Q: What is the starting design, and how does it sit on its target?

A: It is a 63-residue, three-helix minibinder against a DZIP3-like HEPN domain-containing protein from Mytilus, possibly just one domain of that protein.

Target: MASSSSSVVLGSCLTNYARIGHAVQQLFPDILQELITIKEPPHRLSHEVKTNKNLSKILRSDELLLINDVVPKGYANFDIPLIYKLIRNLNLVPPPTQGWSHSTAPCLAEIKPGDDLERIRRFRNKTLHRGNAQVTDTELSQIFTQFKDIAGRLETYMGKQTGEFVDKFKDLETCCMDEDTRTMYIERLDRLKKNDEDCKKRLSVLEEDVDALKEES

Starting binder: MDYRSIEDLIERALRLLERRAERNGDDDDIRRFARSARREVYGIDPYDSEEILRRMIRKLRET

Binder helices 1 and 3 lie along a target helix, meeting its hydrophobic Leu203, Leu206, Val210 and Leu213 and forming salt bridges alongside. Binder helix 2 and the following loop reach toward target Lys57, Arg88 and Arg121. All structures and binding effects here are computed and would need experiments to confirm them.

Q: What does Leu16→Val do to the binder?

A: It ranks worse, so the starting design remains the parent. Binder Leu16 rests against target Leu213 and Lys214. The shorter valine may not reach them as well, though the candidate has no reliable pose to confirm this.

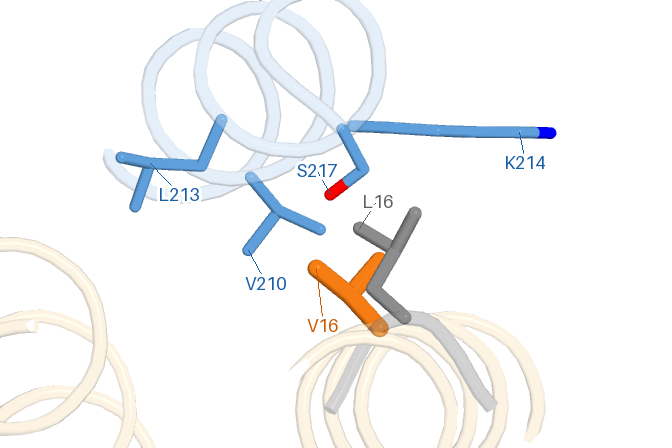
Leu16→Val near target Val210, Leu213, Lys214 and Ser217, with the old side chain gray, the new one orange and target residues blue. Only one of the repeated predictions is pictured each time, with dashes for its possible hydrogen bonds; some don't hold up in repeat predictions, and the text doesn't count them.

Q: What about Leu9→Arg + Ala13→Ile + Glu40→Leu?

A: This is predicted to weaken binding greatly and is dropped. In the parent, binder Leu9 and Ala13 touch target Val210, and binder Glu40 pairs with target Lys57. Added charge and bulk could disturb the hydrophobic contact, and leucine cannot form the salt bridge. The placement is uncertain, however, and no single mutation can be blamed.

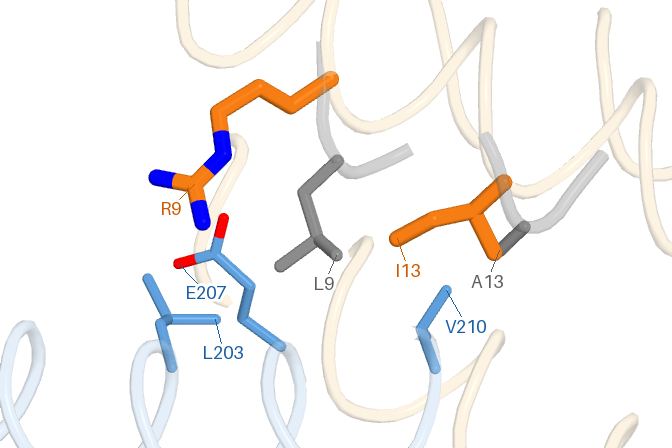
Leu9→Arg and Ala13→Ile laid onto the parent's pose, near target Leu203, Glu207 and Val210.

Q: And Arg12→Gln + Ile57→Phe + Leu60→Asp?

A: The candidate ranks far worse and is set aside. Binder Arg12 had salt bridges to target Glu207 and Asp211, while binder Ile57 and Leu60 both met target Leu213. Losing a positive charge, enlarging a packed side chain and putting an acid against leucine could each hurt, but without a dependable pose these remain guesses.

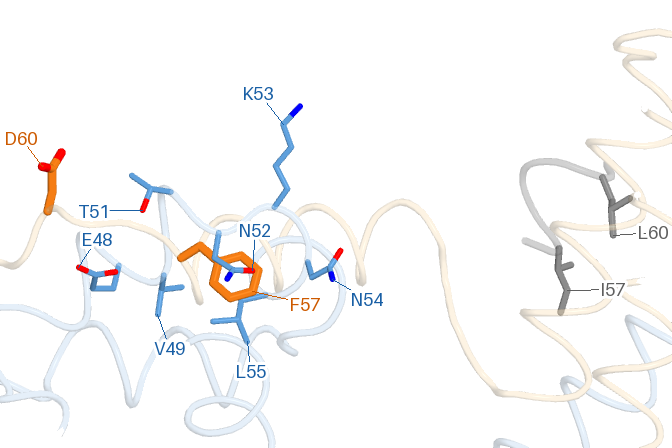
Ile57→Phe and Leu60→Asp laid onto the parent's pose, with target Glu48, Val49 and Thr51 through Leu55 drawn.

Q: How does Leu9→Tyr fare?

A: Predicted binding is much weaker, so leucine stays. Binder Leu9 fits against target Glu207 and Val210, where a large, rigid ring may lack room. The candidate cannot be placed with confidence.

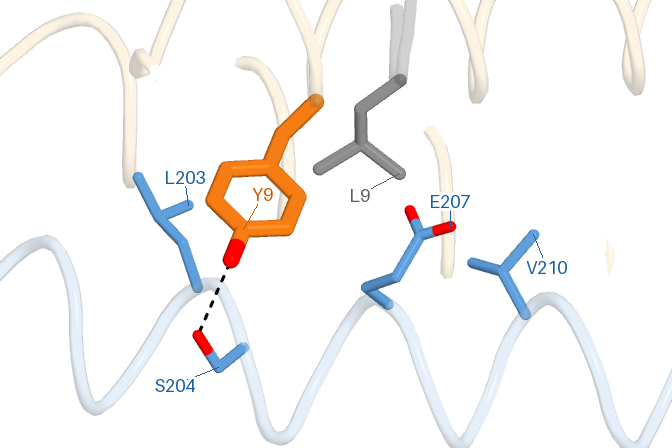
Leu9→Tyr beside target Leu203, Ser204, Glu207 and Val210.

Q: What happens with Leu16→Ile?

A: It ranks worse, and the parent stands. Isoleucine matches leucine in size but branches nearer the backbone, as valine does. The contact with target Leu213 and Lys214 may therefore depend on shape, although this pose is also unreliable.

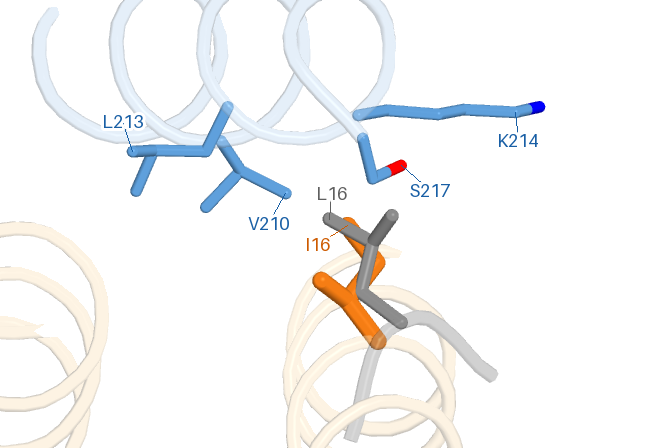
Leu16→Ile near target Val210, Leu213, Lys214 and Ser217.

Q: What does Tyr47→Glu do?

A: It is predicted to strengthen binding and becomes the parent. Binder Tyr47, in helix 3, hydrogen-bonded to target His129 and leaned on target Lys200. The pose now shifts, and the glutamate forms a salt bridge with target Arg60 while touching target Cys199. Binder Tyr3 gains contact with target Lys200, though binder Glu40 and Asp45 lose their salt bridges to target Lys57 and Arg121. Both the new charge pair and the repositioning may contribute.

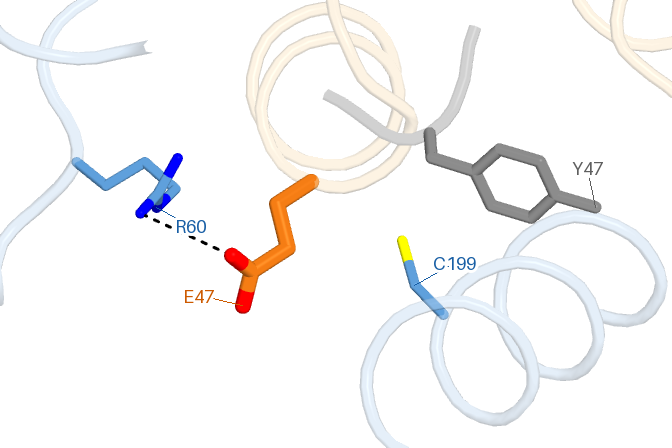
Tyr47→Glu with target Arg60 and Cys199, the old binder laid onto the new pose.

Q: And Arg12→Leu?

A: This ranks far worse, so arginine is retained. Binder Arg12 reaches from helix 1 to the acidic target residues Glu207 and Asp211. Leucine cannot pair with either, which probably explains the drop, though the candidate's pose is uncertain.

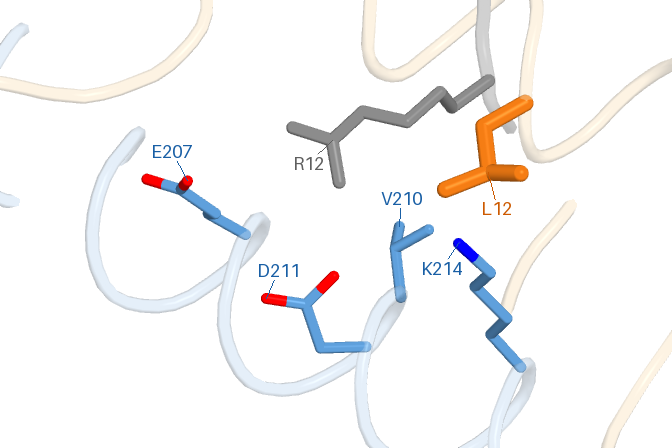
Arg12→Leu near target Glu207, Val210, Asp211 and Lys214.

Q: How about Glu51→His?

A: It ranks better and is carried forward. Binder Glu51, in helix 3, lay against target Arg60. Histidine keeps that contact, extends it to target Ile58 and Leu59, and hydrogen-bonds to the backbone of target Leu59. A ring that offers both a flat surface and a hydrogen bond seems to suit this stretch of the target.

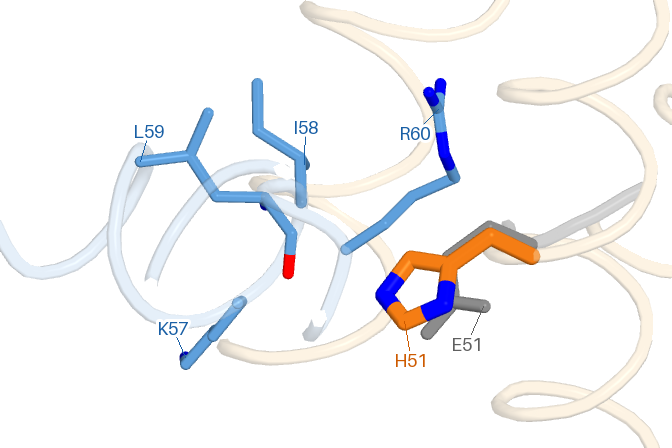
Glu51→His beside target Lys57, Ile58, Leu59 and Arg60.

Q: What comes of Tyr3→Glu + Pro46→Ala + Glu50→Ala?

A: The ranking is about the same, and the parent is kept. Binder Tyr3 touched target Asn125, His129 and Lys200, whereas its replacement finds no lasting partner. The alanines retain contact only with target Lys200 and Leu203, respectively, and the salt bridge to target Arg202 goes. New hydrogen bonds, including one from binder Glu47 to target Asn195, may compensate.

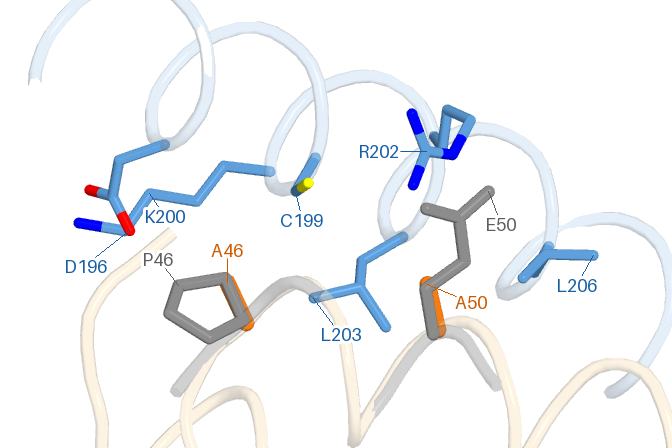
Glu50→Ala and Pro46→Ala near target Asp196, Cys199, Lys200, Arg202, Leu203 and Leu206.

Q: What about Ile57→Ser?

A: It is predicted to weaken binding sharply and is discarded. Binder Ile57, in helix 3, nestles among target Leu206, Asp209, Val210 and Leu213. Small, polar serine only grazes that patch, and binder Leu16 also loses target Leu213. The isoleucine appears to support the packing around it.

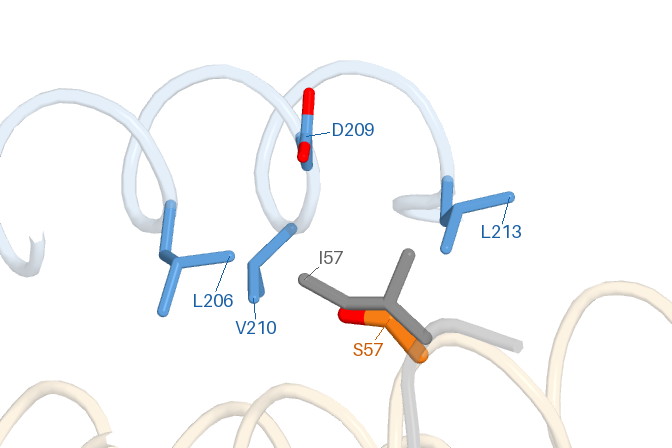
Ile57→Ser among target Leu206, Asp209, Val210 and Leu213.

Q: And Leu16→Val + Arg20→Phe + Leu53→Lys?

A: The candidate ranks far worse, leaving the parent in place. Binder Leu16 covered target Leu213 and Lys214, binder Arg20 only brushed target Ser217, and binder Leu53 met target Leu206. Valine alone already ranked worse on an earlier parent, and a lysine against leucine could add to the cost. No trustworthy pose emerges, and the effects cannot be separated.

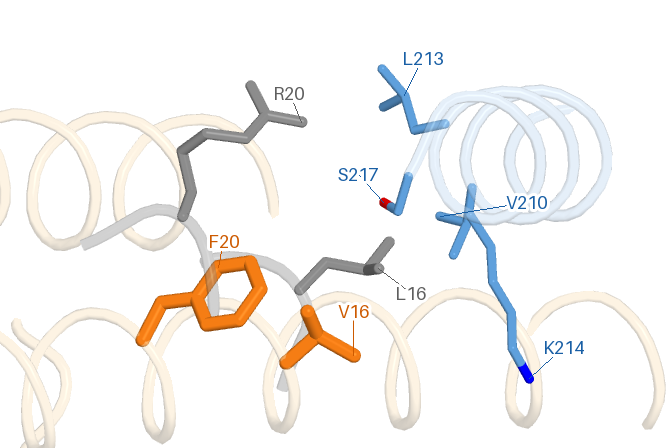
Leu16→Val and Arg20→Phe laid onto the parent's pose, near target Val210, Leu213, Lys214 and Ser217.

Q: How does Gly43→Leu + Ile44→Asn + Pro46→Ala fare?

A: Predicted binding strengthens, making this the new parent. In the binder's loop, Leu43 gives up the glycine's backbone hydrogen bond to target Arg121 and has no stable target contact. Binder position 44, once faintly touching target Arg121, now makes a backbone hydrogen bond to target His129. At the start of binder helix 3, Ala46 sits more lightly on target Asp196, Cys199 and Lys200 than proline did. Nearby, binder Tyr42 gains packing with target Tyr84 and Ser101. The loop may simply settle better, and the credit belongs to the set.

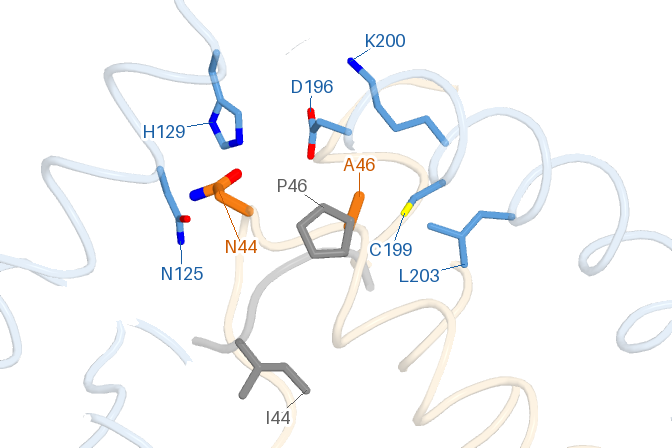
Pro46→Ala and Ile44→Asn near target Asn125, His129, Asp196, Cys199, Lys200 and Leu203.

Q: What does Tyr42→Asn do?

A: Predicted binding is essentially unchanged, and tyrosine stays. Its ring lay against target Tyr84, Ser101 and Arg121. Asparagine instead hydrogen-bonds to target Arg121, while binder Asp45 and Asp48 lose their salt bridges to that residue. This loop seems to tolerate different arrangements.

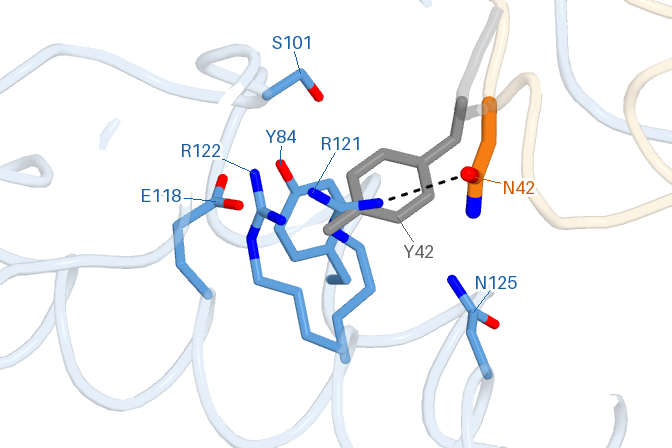
Tyr42→Asn near target Tyr84, Ser101, Glu118, Arg121, Arg122 and Asn125.

Q: And Ser36→Ile?

A: It ranks about level with the parent and is not adopted. Binder Ser36, in helix 2, hydrogen-bonds to target Asn54 and touches target Lys57. Isoleucine rests against both without the hydrogen bond, apparently an even trade amid small gains and losses elsewhere.

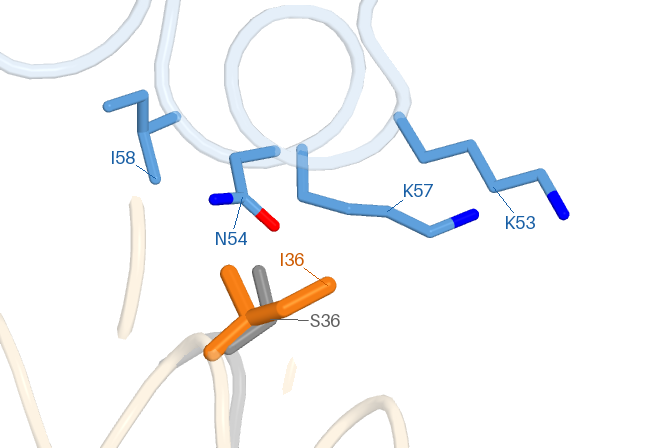
Ser36→Ile beside target Lys53, Asn54, Lys57 and Ile58.

Q: What happens with Ile57→His?

A: It ranks far worse, so isoleucine remains. Histidine still meets target Asp209 and Leu213 but loses target Leu206 and Val210. Taken with the serine result, this suggests that the patch needs a nonpolar side chain that fills it, and bulk alone is not enough.

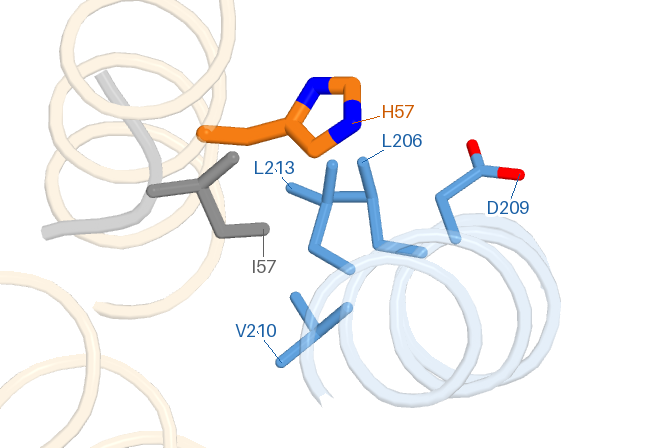
Ile57→His among target Leu206, Asp209, Val210 and Leu213.

Q: How about Leu16→Ala?

A: This is predicted to weaken binding and is not kept. Alanine loses target Leu213 and scarcely reaches target Lys214, while contacts elsewhere shift both ways. With valine and isoleucine also ranking worse, leucine's combination of reach and shape seems to matter.

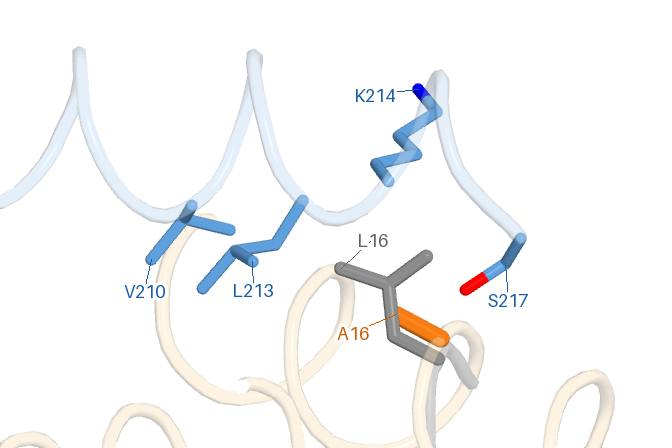
Leu16→Ala near target Val210, Leu213, Lys214 and Ser217.

Q: Which design is best overall?

A: The one carrying Gly43→Leu + Ile44→Asn + Pro46→Ala + Tyr47→Glu + Glu51→His. It ranks far better than the start, and its interface is predicted with confidence.

Final binder: MDYRSIEDLIERALRLLERRAERNGDDDDIRRFARSARREVYLNDAEDSEHILRRMIRKLRET

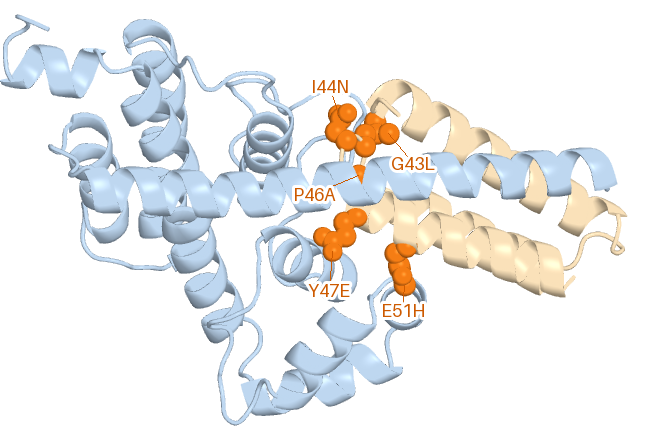
The final complex, with the target pale blue, the binder pale orange and the side chains that differ from the start as orange spheres.

Q: What does this target want from a binder?

A: The predictions favor closely fitted aliphatic side chains along the target helix from Leu203 to Lys214: isoleucine at binder position 57 and leucines at 9 and 16. Binder Leu53 and Leu60 join that surface, though they were changed only in combinations. Beside it, binder position 12 favors a positive side chain facing target Glu207 and Asp211.

Near target Arg60, the predictions favor glutamate at binder position 47 for a salt bridge and histidine at 51 for packing and a hydrogen bond to the target's backbone. Binder Leu43, Asn44 and Ala46 are favored as a group, while binder positions 36 and 42 look more tolerant.

The changes they disfavor are polar side chains at binder position 57, a bulky ring at 9, shorter or differently branched side chains at 16, and loss of the charge at 12.